Designing a minibinder against a plastocyanin-like protein

The target is a plastocyanin-like domain-containing protein from Burkholderiales.

Target sequence: MPAMASKPQGQTMPTPADPGNPASVGGPGAASAVSQTIRILADDKMRFSPDVVHVKPGETVRIVVVNQGQMRHELTIGVQSELVEHAKMMAAMPDMPNGEEPNMVAVAPQGRGELIWRFGQPGTVPFACTMPGHMQAGMIGRFIVD

Starting minibinder: GREDEDAAARAMLELAIAYLRRRWARGRISFRRAIAILRLLARLARSRLPDNPELYERILKKIEELRREIEEDERRR

Folding the sequences together gives this model.
Amino acid sequence: MPAMASKPQGQTMPTPADPGNPASVGGPGAASAVSQTIRILADDKMRFSPDVVHVKPGETVRIVVVNQGQMRHELTIGVQSELVEHAKMMAAMPDMPNGEEPNMVAVAPQGRGELIWRFGQPGTVPFACTMPGHMQAGMIGRFIVD
Amino acid sequence: GREDEDAAARAMLELAIAYLRRRWARGRISFRRAIAILRLLARLARSRLPDNPELYERILKKIEELRREIEEDERRR
């Protein structure tokens, strides 16, 4: 077996605050593995209700987002630096296609959508609305994995 | 001026290309969406750099490099 590498040696330094650590926030889950369904309301006062949700390690959760407002809203899961980066890109390129990403659900005014997410190890998993200006106005929340 | 506009367009396009590469590597964007964004970036490069074919071609090269990476990764999934 000529190419058996013993392990990656960390040949490149990770960039500071690399938001790509999948163990810290989880990943897309299978519908067949869902153990609970939760509802999060989004509104035009730039709030999620609830904005703190407790889940168990390893749990797959169906997250139903209900938009009670007249503005488009999103729920995006990611590490804080990812959420900030995405919000900046949305502001810079408002016509960029969105809404089909594995870590987000976009919800039209008065509509609903869902995201199925498998949580990992204990910790905090941030989420936000990354529509331009909404995160800055406080449209944020978190899952507590415990 | 036009030089300033070209510099701003280059900066925006390069930032968007780098951002898309990171989202793809992290599994934060679908194949279909990533291809749609690459098409958008190519259109923006053409419209924002109408009188700078050298810079336009450099940007297109970066877009095509990323497209090949994404298509190859998708074949492996």

All structures and outcomes here are computer predictions, and none has been tested by experiment.

What happens when the starting binder, our first template, takes glutamine in place of Arg23, tryptophan in place of Ile29 and phenylalanine in place of Ile37? Predicted affinity is about the same. In helix 1, Gln23 gives up arginine's salt bridge to the target's Glu101, which Trp29 in the loop only grazes. In helix 2, Phe37 keeps the target's Met96 and adds Met93. Gains and losses may cancel, and the template stays.

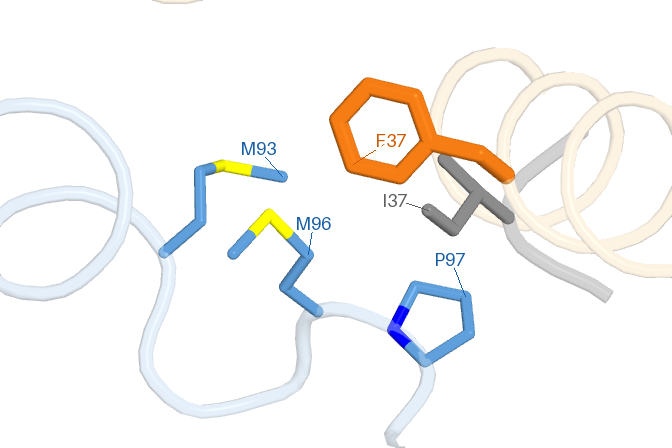
Phenylalanine in place of Ile37, with the old side chain gray, the new one orange, and the target's Met93, Met96 and Pro97 blue. Each close-up shows one of several predicted models, with close polar atoms joined by dashes; the discussion ignores those that don't recur across predictions.

How does the binder fare with tyrosine in place of Arg22 and lysine in place of Arg33? The predicted effect is negative. In the template, Arg22 pairs with the target's Glu85, while Arg33 pairs with Glu101 and hydrogen-bonds to the Asn98 backbone. Tyrosine lacks the charge and lysine is shorter, but the new complex cannot be modelled reliably, so the cause is uncertain. Neither mutation is kept.

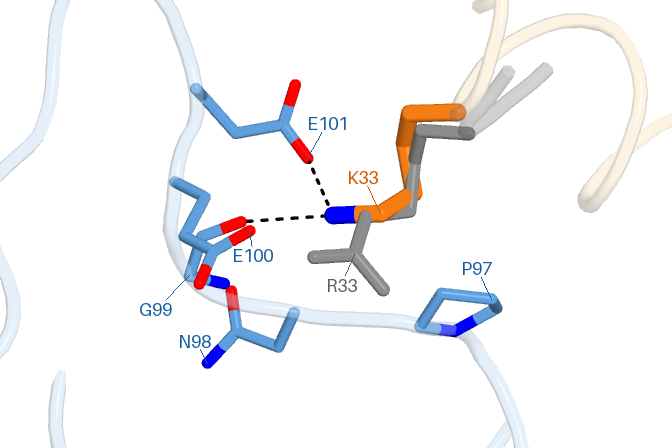
Lysine in place of Arg33, beside the target's stretch from Pro97 to Glu101.

What about leucine in place of Met12, in helix 1? Predicted affinity is higher, and this becomes the template. Both side chains rest against the target's Met93, so the contacts explain little. Leucine is less flexible and may offer a steadier greasy surface to that methionine.

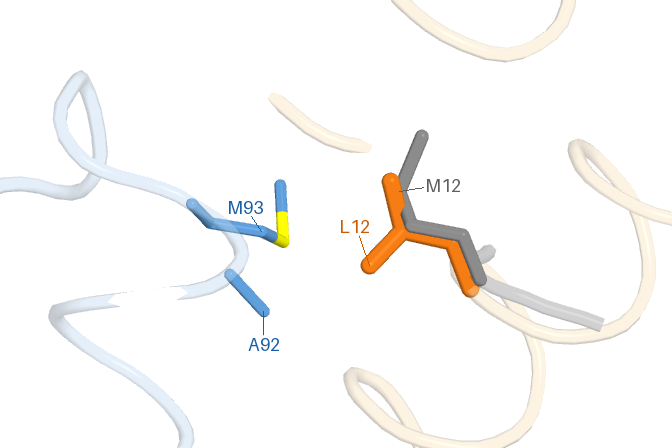
Leucine in place of Met12, near the target's Ala92 and Met93.

Suppose the binder gets glutamate in place of Arg23 and methionine in place of Ile37? Predicted affinity is far lower, with no trustworthy placement on the target, and the template stands. Arg23 lies against the target's Glu101, where another negative charge would plausibly be repelled. Methionine could also disturb the fit of Ile37 against the target's Met96 and Pro97, so the blame cannot be divided.

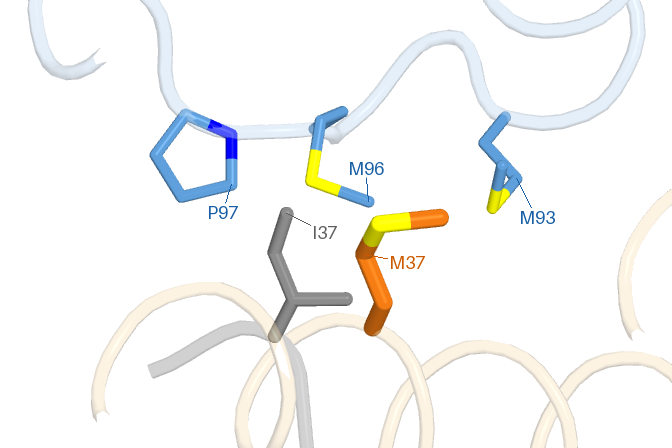
Methionine in place of Ile37, with the target's Met93, Met96 and Pro97.

Does threonine in place of Ser30, in the binder's loop, make a difference? The predicted effect is positive, and the mutation joins the template. Serine has no lasting contact, whereas threonine brushes the target's Pro102. Its extra methyl group may suit the proline ring or steady the loop, though so light a touch is a thin explanation.

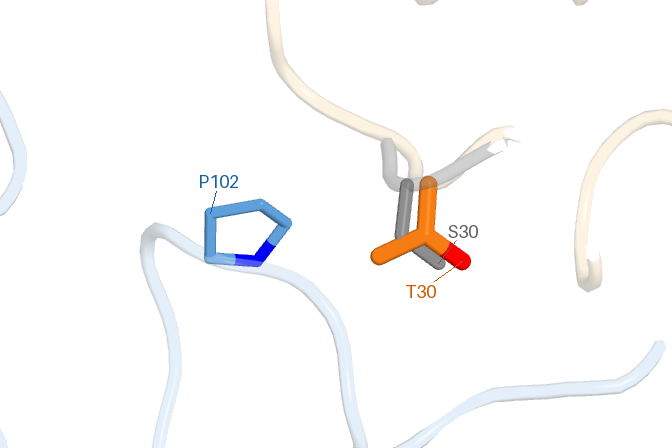
Threonine in place of Ser30, next to the target's Pro102.

What does glutamine in place of Arg23 do on its own? Predicted affinity falls, so arginine stays. The packing and salt bridge with the target's Glu101 disappear, leaving only a faint touch on His86. A long, positive side chain seems to suit this acidic spot, and the companion mutations in the first round may have masked its loss.

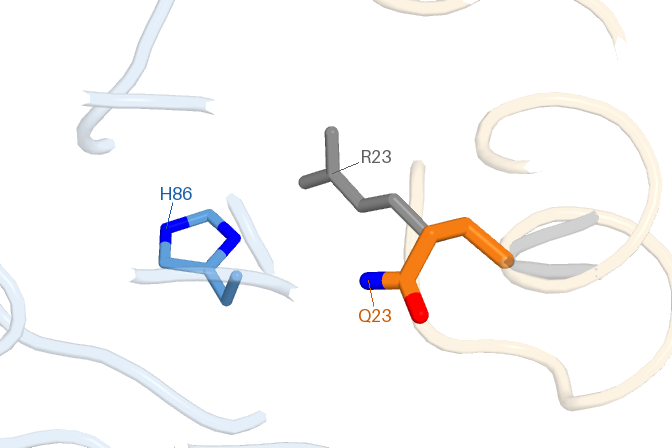
Glutamine in place of Arg23 near the target's His86, with the old binder laid onto the new pose.

Now, what comes of phenylalanine in place of Leu40, in helix 2? The predicted effect is positive, giving a new template. Leucine only skims the target's Met93, Asp95, Met96 and Pro97, while the larger ring settles against them all. Aromatic faces pair well with methionine and proline, and this one probably fills a gap. The binder's Ala16 and Leu44 also come to rest on the target's Met93.

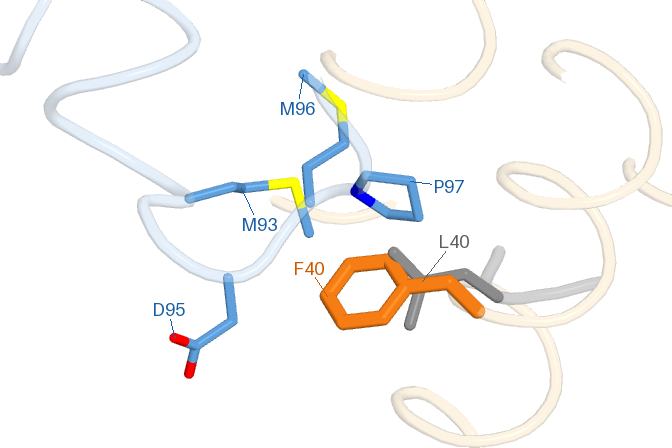
Phenylalanine in place of Leu40, among the target's Met93, Asp95, Met96 and Pro97.

What if a round combines tryptophan in place of Tyr19, leucine in place of Arg33 and lysine in place of Arg67? Predicted affinity rises, and all three are carried forward. In helix 1, Trp19 loses tyrosine's hydrogen bond to the target's His86, but still covers Glu85, His86 and Met89 and extends to Met96. In helix 2, Leu33 gives up a salt bridge, in this template to the target's Glu100, and lies against Pro97 and Glu101. Position 67, in helix 3, has no steady contact before or after. Added nonpolar packing may outweigh the lost polar bonds, but no single mutation can take the credit.

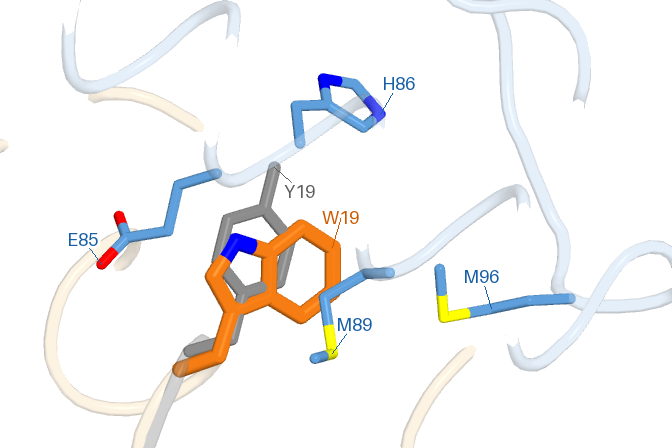
Tryptophan in place of Tyr19, with the target's Glu85, His86, Met89 and Met96.

Where do arginine in place of Ile29, valine in place of Leu33 and tryptophan in place of Leu41 lead? The predicted effect is strongly negative, and all are dropped. No dependable pose emerges, so we can only reason from the template. Valine may fall short of the target's Pro97, tryptophan may crowd its Met93, which Leu41 just reaches, and arginine may unsettle the binder's loop.

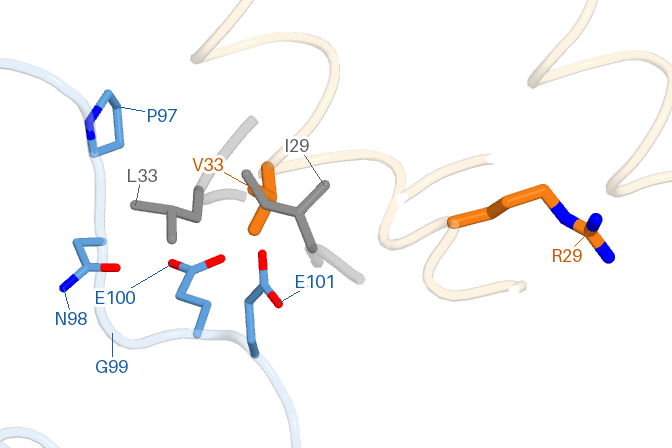
Valine in place of Leu33 and arginine in place of Ile29, by the target's Pro97 to Glu101.

And tyrosine in place of Leu44, farther along helix 2? Predicted affinity is essentially unchanged, as is the template. Either side chain leans on the target's Met93. The binder's Leu12 picks up the target's Ala92 and its Ala16 picks up Met89, but the ring seems merely tolerated in this setting.

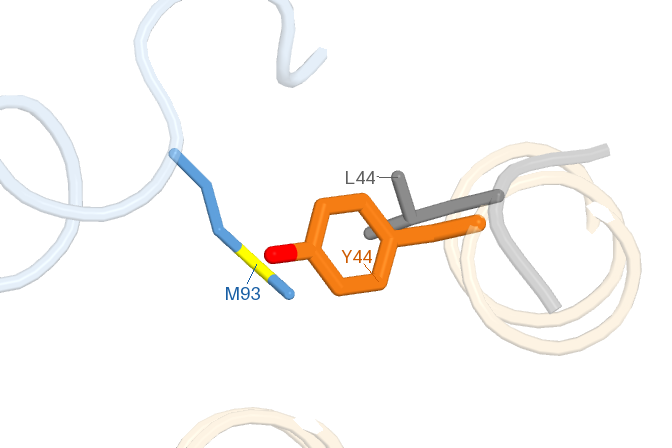
Tyrosine in place of Leu44, beside the target's Met93.

How do arginine in place of Thr30 and valine in place of Ile37 play out? The predicted effect is neutral, and neither is adopted. Arg30 keeps the target's Pro102 and reaches Glu101, though without a salt bridge. The shorter Val37 holds on to the target's Met96 but lets go of Pro97, so one change may offset the other.

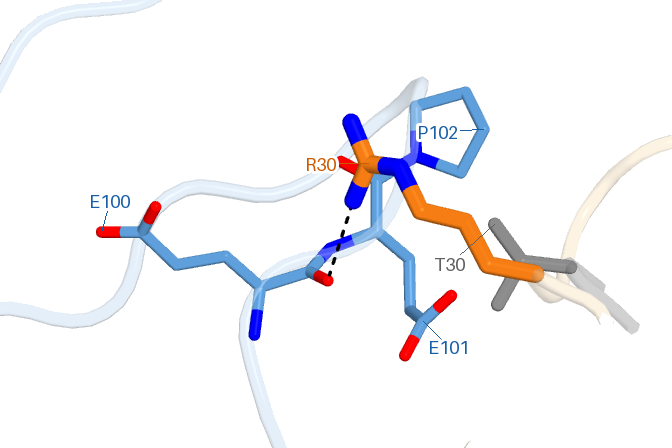
Arginine in place of Thr30, near the target's Glu100, Glu101 and Pro102.

What follows from tyrosine in place of Phe40? Predicted affinity holds roughly level, and phenylalanine remains. The ring covers the same stretch of the target, Met93 and Asp95 through Pro97, and the added hydroxyl finds no hydrogen bond there. The aromatic ring itself appears to be what counts.

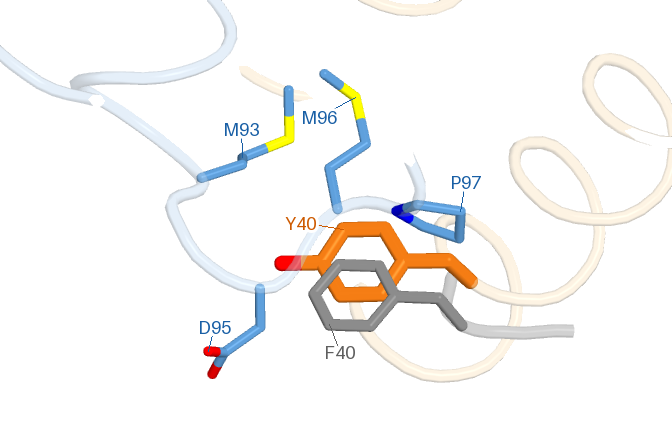
Tyrosine in place of Phe40, with the target's Met93, Asp95, Met96 and Pro97.

What does tyrosine in place of Ile29 bring to the binder's loop? Predicted affinity is lower, so it is set aside. Isoleucine has no steady partner on the target, while tyrosine presses against Glu101. The new contact does not explain the loss. A ring beside that carboxylate might hinder its hydration, although tryptophan, which only grazed it, passed in an earlier combination.

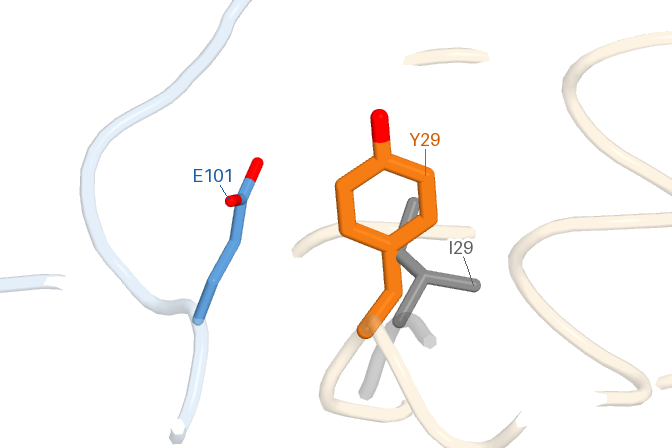
Tyrosine in place of Ile29, next to the target's Glu101.

What about alanine in place of Ile29 together with tyrosine in place of Leu44? Here the predicted effect is positive, and both enter the template. Ala29 lightly touches the target's Pro102, and Tyr44 lies on Met93 as leucine did. The binder's Arg23 now packs against the target's Glu101, though its Arg26 loses a salt bridge to Glu82. Because Tyr44 alone was neutral on the same template, alanine seems to make the difference, perhaps by letting the loop settle, but it may need the tyrosine to do so.

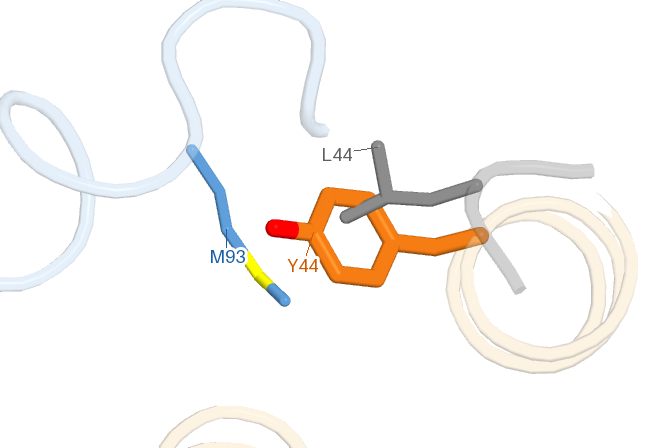
Tyrosine in place of Leu44, shown with the target's Met93.

How does phenylalanine in place of Leu33 turn out? Predicted affinity drops, and leucine is retained. The ring keeps the target's Pro97 and Glu101 and adds Asn98 and Glu100, but the binder's Arg23 no longer packs against Glu101, nor its Ala36 against Pro97. A rigid, bulky group here may disturb its neighbours more than it helps.

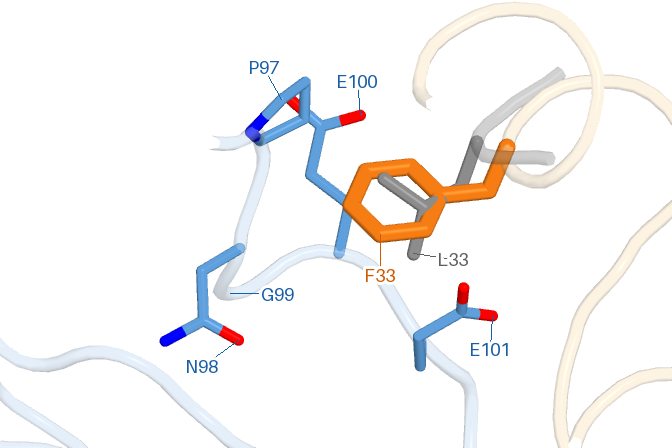
Phenylalanine in place of Leu33, along the target's Pro97 to Glu101.

What happens with glutamine in place of Arg26, alanine in place of Gly27 and phenylalanine in place of Leu41? The predicted effect is sharply negative, and the template is unchanged. At the end of helix 1, Arg26 lies on the target's Pro22 and forms a salt bridge with Glu85, whereas glutamine offers only a hydrogen bond to Glu82. Ala27 loses glycine's slight touch on the target's Pro102 and may strain the turn. Phe41 meets the target's Met93 just as leucine does. The lost charge and stiffer loop are plausible causes, but neither is tested alone.

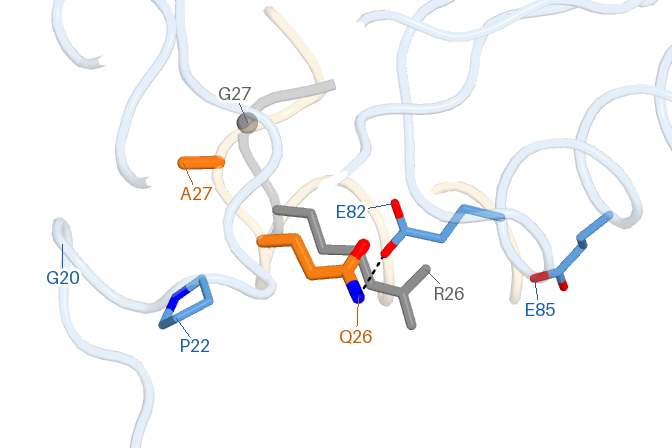
Glutamine in place of Arg26 and alanine in place of Gly27, with the target's Gly20, Pro22, Glu82 and Glu85.

The best design overall carries Leu12, Trp19, Ala29, Thr30, Leu33, Phe40, Tyr44 and Lys67. Its predicted affinity is far higher than that of the starting binder, and its interface is modelled with confidence.

Final minibinder: GREDEDAAARALLELAIAWLRRRWARGRATFRLAIAILRFLARYARSRLPDNPELYERILKKIEELKREIEEDERRR

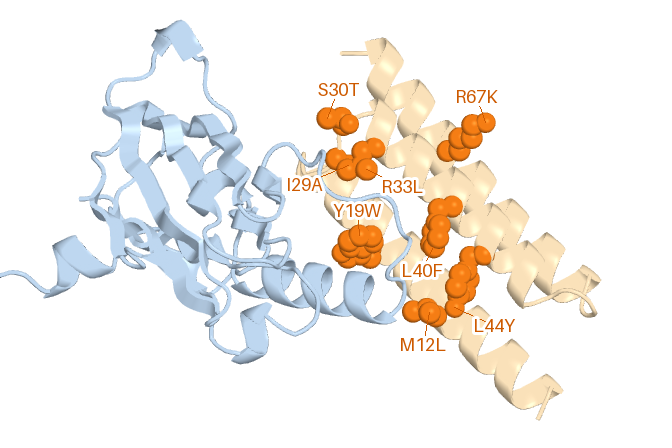
The whole final complex, with the target pale blue, the binder pale orange, and side chains that differ from the start as orange spheres.

So what does this target want? The predictions favor a nonpolar face over its Met89, Met93, Met96 and Pro97. The binder supplies this with Leu12, Ala16 and Trp19 on helix 1, and Leu33, Ala36, Ile37, Phe40, Leu41 and Tyr44 on helix 2. Leucine at 12 and an aromatic ring at 40 have the clearest support, while Trp19 arrived only in a combination.

Beside that patch, the predictions favor positive charge, with the binder's Arg22 and Arg26 facing the target's Glu85, Arg28 facing Glu82, and Arg23 facing Glu101. Only Arg23 was tested by itself. In the loop, they favor a small residue at 29, at least alongside Tyr44, and threonine over serine at 30, against the target's Pro102.

They argue against removing the positive charge at binder position 23, and against tyrosine at 29 or phenylalanine at 33. More tentatively, they warn against replacing Arg22, Arg26 or Gly27, or putting a large ring at 41, since those mutations were only seen in combinations that lowered predicted affinity.